Scientist: How does a binder grip a patch where an exposed phenylalanine, prolines and alanines lie among threonines and charged side chains? That is the problem on this HU family DNA-binding protein from Streptomyces.

The target is: MKKPTPIDARLTTTRLIAVVAADCGIPFPKAHEVVMATFDVIARAAAAGHDVAVTNFGTWLSSTAASRKARNPTNDKPVLVPAHQRVRFRVSPHLMDAVRRRDPEATIRKAPKGSKSPAAAATTTPAAE

The starting 93-residue minibinder is: MRRKIRRLLRLLKENKIPNYDEFRRLMELFMRLDEQGKYTIRQLERFLKAINETGIKVANKDMDDDDADEMVALLSEIWSYIYERYEKLKAAQ

Predicted starting complex, target first:
Amino acid sequence: MKKPTPIDARLTTTRLIAVVAADCGIPFPKAHEVVMATFDVIARAAAAGHDVAVTNFGTWLSSTAASRKARNPTNDKPVLVPAHQRVRFRVSPHLMDAVRRRDPEATIRKAPKGSKSPAAAATTTPAAE
Amino acid sequence: MRRKIRRLLRLLKENKIPNYDEFRRLMELFMRLDEQGKYTIRQLERFLKAINETGIKVANKDMDDDDADEMVALLSEIWSYIYERYEKLKAAQ
């Protein structure tokens, strides 16, 4: 990837694709194909009950909550909660750190071995409290 | 394919996409050539370039998100249609 395109406003799907095309130096329709295919694959994986993890970005977590008996909080009577599917997203600590810094050149790419970024080595994810 | 190109041209015009008239003329030429099967590699390259440039213009114009999404999807589909023919013609040489 060359120099990243500055992001100064909300990105719609179309604008996201344009930024990808510019950053990768590829035709817009090619970027459209790849970007849409990426999210299609994530959607199919989640629909099949599988997680999708992207290093330094986050994980789509797909699960099935089993059927179970519970109590109606209003009247304390038993109720059956049917099985259901769900999906959620867990943000990586790496991405969260970039967000906290408002880093305009945030990347999920790994730094080259031996990089001279001492601040990155000192930055740890705050303990969840 | 013809219906998709006409739909795209209507959306581009309604949303005042820059250089609409030039793009329209290129797409109308493509439709005529495709019907006759008489396009050259250079002509196909010209159409592919025009579609790419139009996609960038759609992405850069502030408009209704649903319209932009539909235009981009049509551009990608038309691009793929032309690209397939471009590759076949190159392979035949």

Colleague: It has to cover the nonpolar surface while leaving the polar groups with partners or water. The starting design faces the site mainly with helices 3 and 4. Every structure and outcome here is predicted, and none is measured.

Scientist: With that design as the incumbent, what follows from K to Q at position 61 and W to V at position 79?

Colleague: Computed binding drops sharply. Binder W79, on helix 4, rests against target P29 and K30, whereas the loop residue K61 only grazes target R15. The variant has no reliable pose. Losing the broad indole ring is the likelier cause, though the mutations aren't separated.

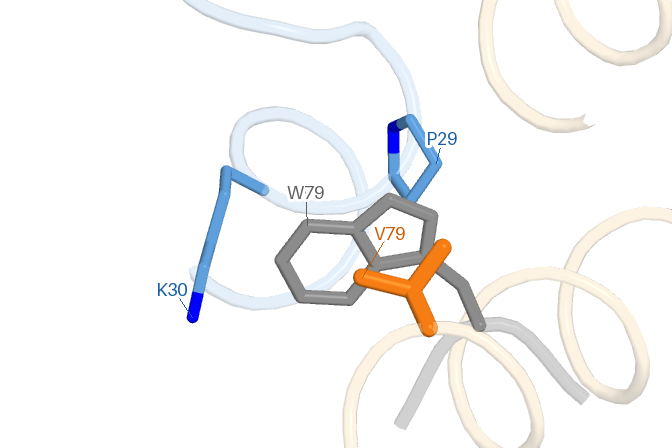
W to V at position 79 beside target P29 and K30, with the old side chain gray, the new one orange and target residues blue. These views use one predicted model apiece and draw its polar contacts as dashes; the description keeps to bonds found in a majority of the models.

Scientist: What about Y to E at position 83?

Colleague: Computed binding goes up, making this the incumbent. The tyrosine on helix 4 has no steady partner, but glutamate forms a salt bridge with target K30. That charge pair apparently outweighs losing binder N52's contact with target P29 and binder D69's hydrogen bond to target T14.

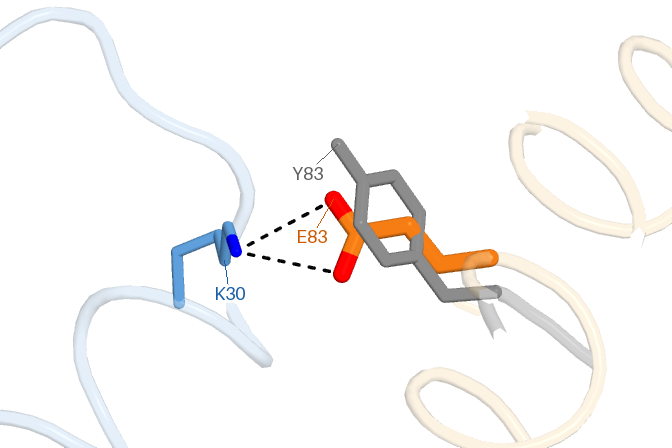
Y to E at position 83, with target K30.

Scientist: And D to E at position 65 with V to A at position 72?

Colleague: The variant outperforms in silico, and both helix 4 mutations carry forward. The longer E65 keeps the salt bridge to target R10 and also reaches T12. V72 touches target T14, F28 and H32, while alanine retains only F28, and binder I56 and A59 ease off that ring. Either mutation could be responsible, and the contacts don't show why less packing would help.

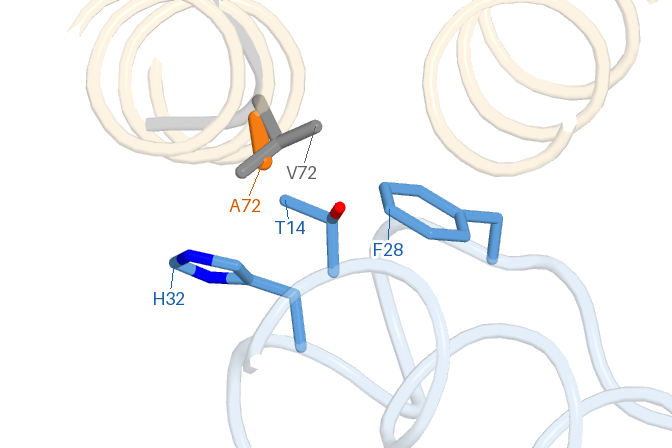
V to A at position 72, with target T14, F28 and H32.

Scientist: Take I to K at position 56, A to T at position 59 and D to Y at position 69.

Colleague: That underperforms badly in silico. On helix 3, A59 sits against target T14, its backbone hydrogen-bonded to R15. Threonine touches target T14, A18 and F28 but lacks that bond. K56 loses isoleucine's light touch on target F28, while Y69 settles against T13. Added contacts evidently don't ensure a better fit.

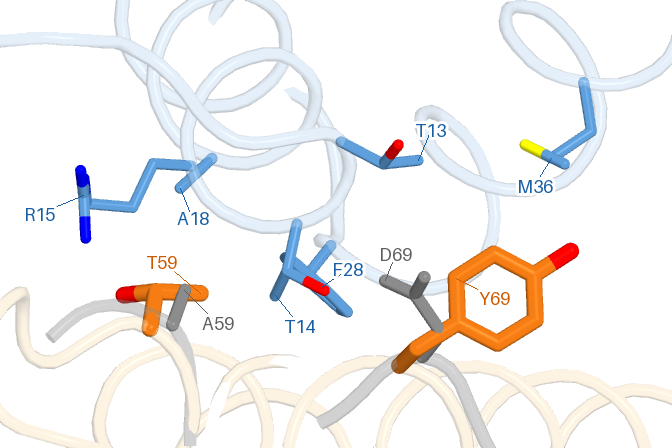
A to T at position 59 and D to Y at position 69, near target T13, T14, A18 and F28.

Scientist: How about E to H at position 65, A to Q at position 68 and S to H at position 80?

Colleague: Computed binding goes down. On helix 4, Q68 and H80 turn faint contacts into hydrogen bonds with target T12 and E33, respectively. However, the salt bridges from binder 65 to target R10 and from E83 to target K30 disappear, which suggests they are worth more than the new bonds.

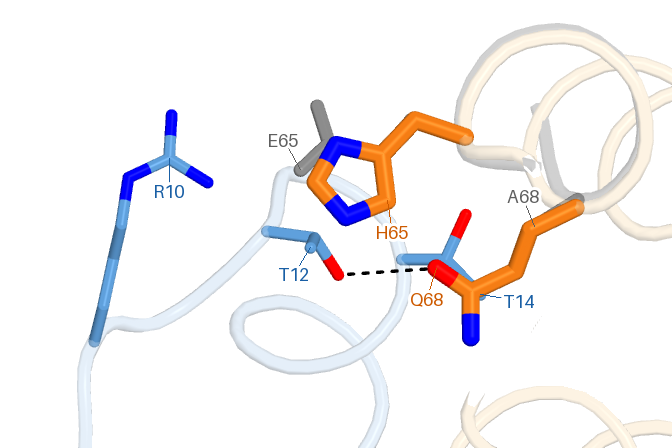
E to H at position 65 and A to Q at position 68, with target R10, T12 and T14.

Scientist: And A to W at position 59, E to D at position 65 and W to Q at position 79?

Colleague: Computed binding falls steeply, with no dependable pose. Aspartate at 65 already pairs with target R10 in the starting design, so I suspect the added bulk beside target T14, or the loss of W79's cover over target P27, P29 and K30.

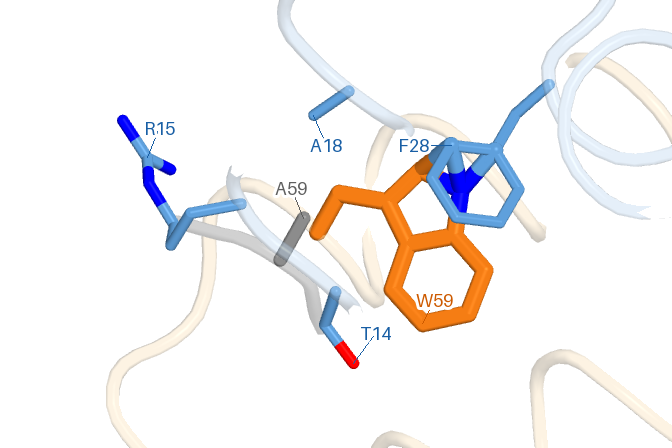
A to W at position 59, with target T14, R15, A18 and F28.

Scientist: What do I to M at position 56 and S to L at position 76 do?

Colleague: They lower computed binding. Methionine lies against target A18 and F28, where isoleucine only brushes F28. Leucine, on helix 4, spreads over target P29, H32 and E33 but cannot make serine's hydrogen bond to H32. Covering polar groups without offering a partner may be the cost.

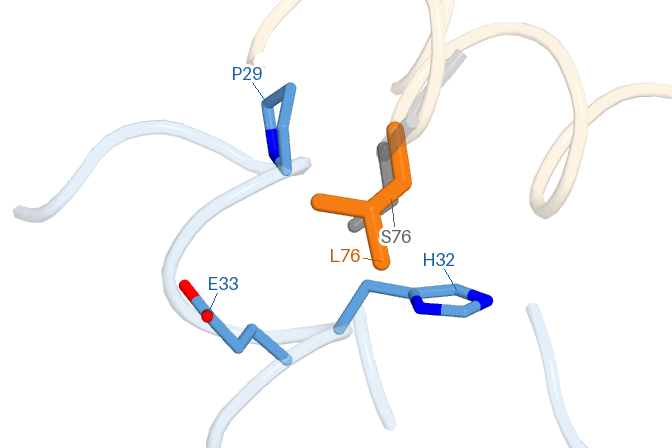
S to L at position 76, with target P29, H32 and E33.

Scientist: Consider A to W at position 59, A to L at position 73 and E to Y at position 83.

Colleague: This falls far below the incumbent in silico. W59 contacts target T14, R15 and F28 without alanine's backbone hydrogen bond, and Y83 gives up the salt bridge to target K30. Both losses plausibly matter. Position 73 only skims target H32 either way.

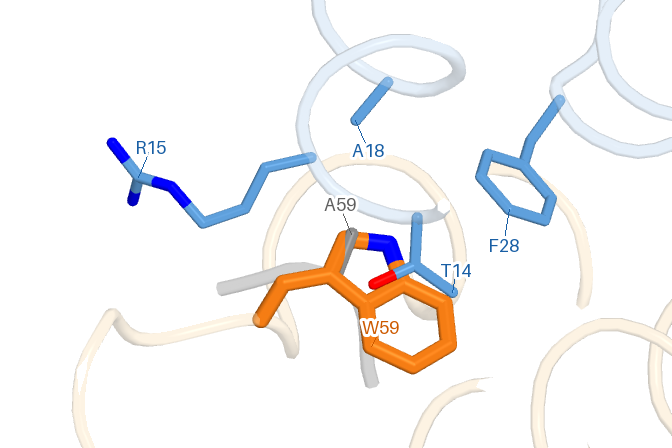
Target T14, R15, A18 and F28 around A to W at position 59.

Scientist: What about I to E at position 56, A to E at position 68 and A to M at position 72?

Colleague: Computed binding is much lower, and the pose is too uncertain to read. In the incumbent, I56 and A72 face target F28, and A68 lies near target T14. Charge beside the aromatic ring, or crowding, could explain it.

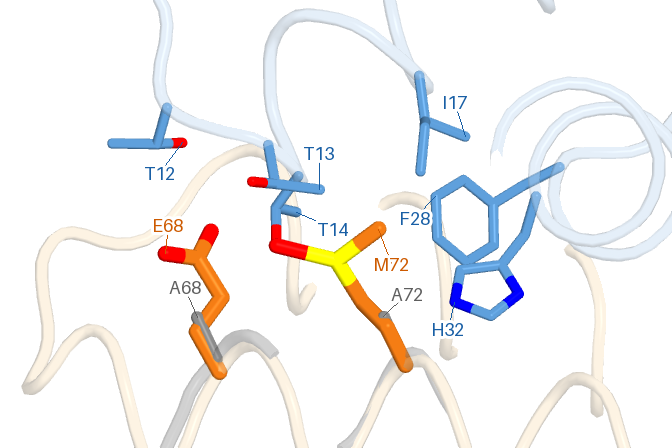
A to M at position 72 and A to E at position 68, near target T14, F28 and H32.

Scientist: And I to R at position 51, A to T at position 68 and A to R at position 72?

Colleague: The variant underperforms heavily in silico and has no trustworthy pose. I51, on helix 3, and A68 only graze the target, whereas A72 lies directly against its F28. A long, charged arginine probably fits poorly there, although its effect isn't isolated.

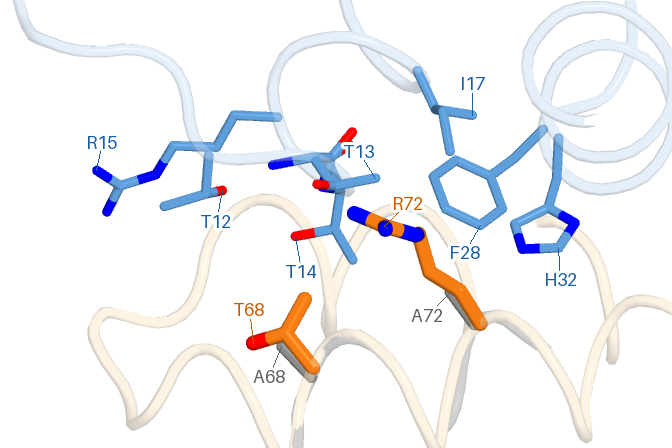
A to R at position 72 and A to T at position 68, laid onto the incumbent's pose near target T14, F28 and H32.

Scientist: Suppose we take A to E at position 59 and D to Y at position 62.

Colleague: Computed binding goes down a long way. A59's contacts with target T14 and R15 vanish, as does the loop residue D62's faint touch on R15, and neither replacement finds a steady partner. Binder A68 and D69 engage target T14 while W79 leaves target K30, suggesting a shifted binder.

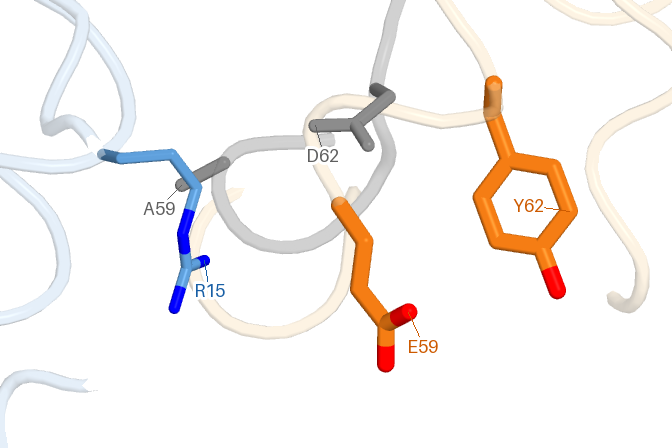
A to E at position 59 and D to Y at position 62 near target R15, with the old binder laid onto the new pose.

Scientist: How do G to L at position 55 and A to K at position 59 fare?

Colleague: Far worse than the incumbent in silico. L55, on helix 3, covers target F28 and P29 as glycine cannot, but K59 trades alanine's contacts for a graze of target A18. Binder N52 also loses its hold on target P27 and the F28 backbone, so the larger side chains may displace the helix.

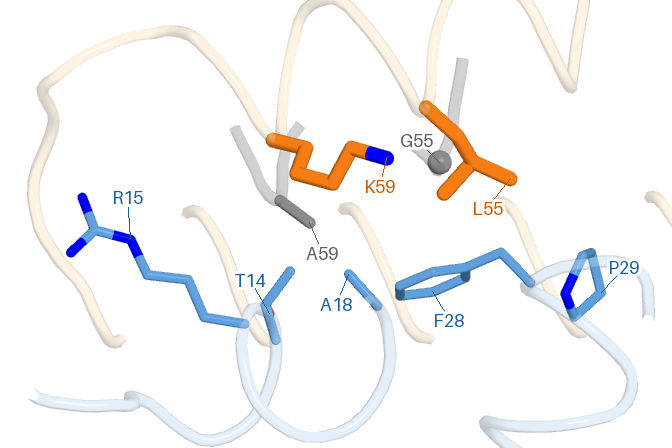
A to K at position 59 and G to L at position 55, near target T14, A18, F28 and P29.

Scientist: And I to N at position 56, A to Y at position 59 and A to S at position 73?

Colleague: There is a large fall in computed binding. Positions 56 and 73 remain marginal contacts. Y59 touches target T14, A18 and F28 but loses the backbone bond to R15, again hinting that bulk here disturbs a close approach.

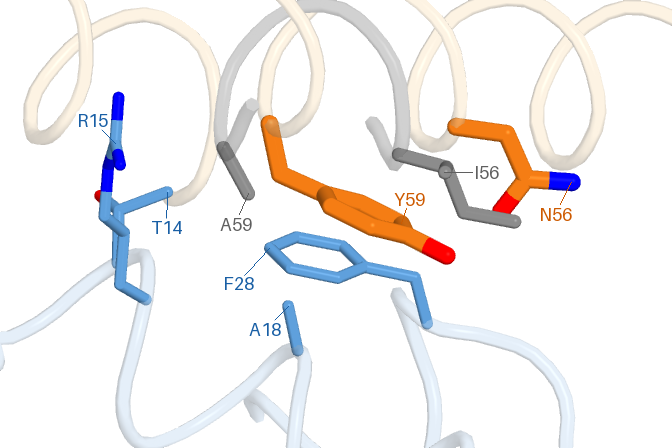
A to Y at position 59 and I to N at position 56, with target T14, R15, A18 and F28.

Scientist: What about I to F at position 56, D to N at position 69 and A to G at position 73?

Colleague: This variant outperforms in silico and becomes the incumbent, with all three mutations. Where isoleucine hardly reaches target F28, phenylalanine lies across A18, A21 and F28, a nonpolar surface suited to a flat ring. N69 and G73 stay peripheral, and binder S76 gains a hydrogen bond to the backbone of target P29. F56 is a tempting explanation, but the gain belongs to the set.

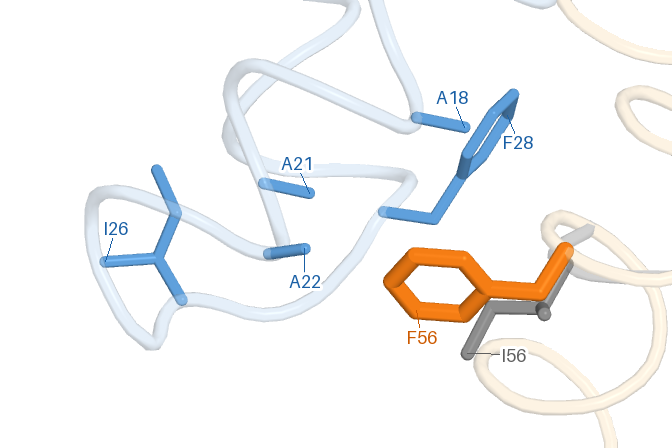
I to F at position 56, near target A18, A21 and F28.

Scientist: And N to I at position 52 alone?

Colleague: Computed binding declines. Both residues, on helix 3, touch target P27, but only asparagine hydrogen-bonds to the backbone of F28. With no other mutation involved, that bond is the probable difference.

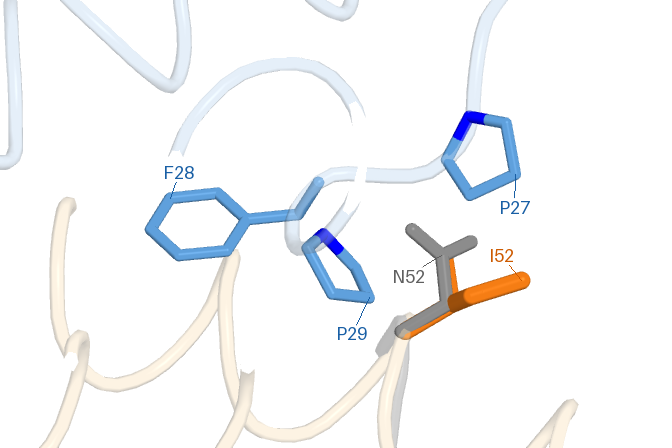
N to I at position 52, with target P27, F28 and P29.

Scientist: Take A to L at position 59, A to M at position 68 and N to D at position 69.

Colleague: Computed binding plunges, leaving no credible pose. Both alanines face target T14, so enlarging them may hold the helices away from it. Aspartate at 69 is less suspect, since earlier incumbents carry it.

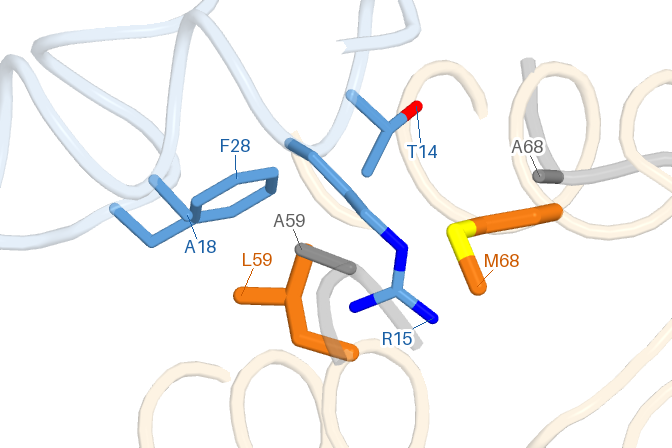
A to L at position 59 and A to M at position 68, with target T14, R15, A18 and F28.

Scientist: What follows from N to Y at position 52, A to I at position 59 and L to M at position 75?

Colleague: The variant underperforms by a wide margin in silico, and its placement is uncertain. It removes the amide that bonds to target F28's backbone and puts a branched side chain by target T14; either could hurt. L75, on helix 4, only brushes target P29 to begin with.

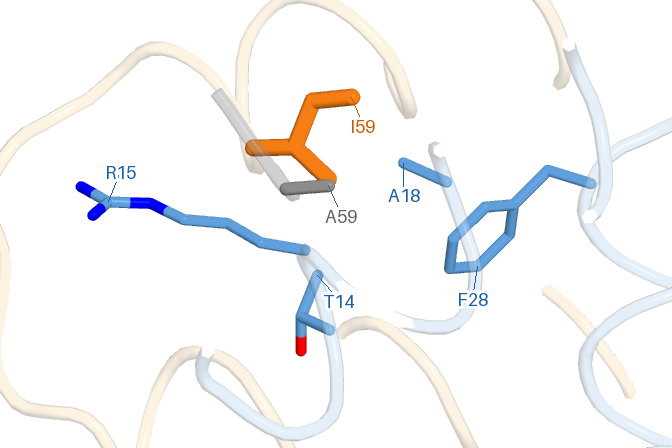
A to I at position 59, with target T14, R15, A18 and F28.

Scientist: And I to V at position 51, E to P at position 65 and A to V at position 68?

Colleague: Computed binding drops markedly. Position 51 stays marginal and V68 meets target T14 more fully, but P65 loses glutamate's contacts with target R10 and T12. Proline has no charge to offer and might also distort helix 4.

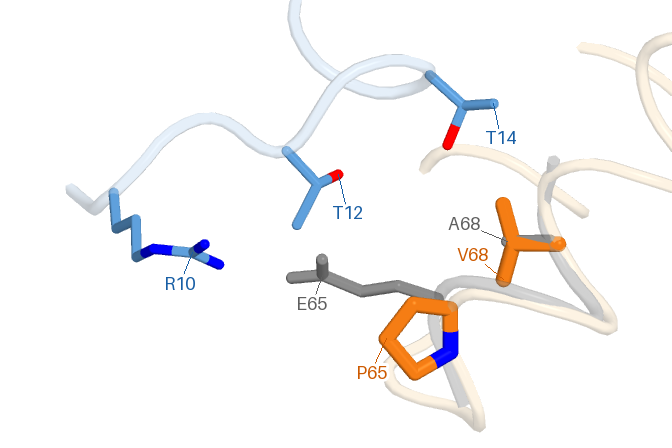
E to P at position 65 and A to V at position 68, with target R10, T12 and T14.

Scientist: Which design is best overall?

Colleague: The one carrying F56, E65, N69, A72, G73 and E83. It far outperforms the start in silico, and its interface is predicted with confidence.

Its sequence is: MRRKIRRLLRLLKENKIPNYDEFRRLMELFMRLDEQGKYTIRQLERFLKAINETGFKVANKDMDEDDANEMAGLLSEIWSYIEERYEKLKAAQ

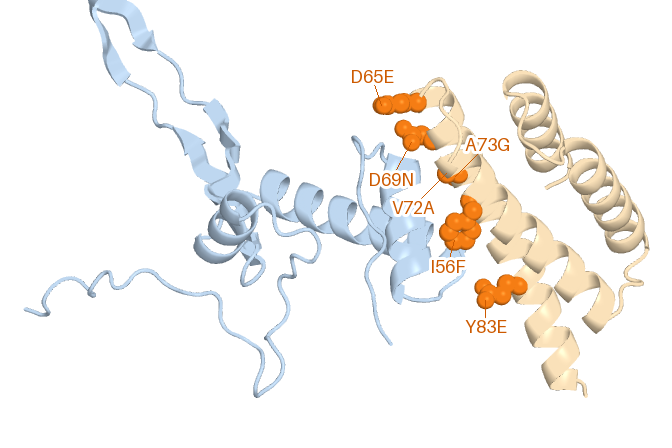
The whole final complex, with the target pale blue, the binder pale orange and side chains that differ from the start as orange spheres.

Scientist: So what does this target want from a binder?

Colleague: The predictions favor aromatic cover of its nonpolar surface, with binder F56 on target A18, A21 and F28, and binder W79 on target P27, P29 and K30. Around that, they favor glutamates at 65 and 83 to pair with target R10 and K30, and compact polar side chains, N52 and S76, to bond with the target backbone at F28 and P29.

They also favor alanines at 59 and 72, against target T14 and F28. Every variant that enlarges position 59 does far worse in silico, though always alongside other mutations. The predicted things to avoid are bulk at those close approaches, charge beside target F28, and trading a salt bridge or hydrogen bond for extra packing.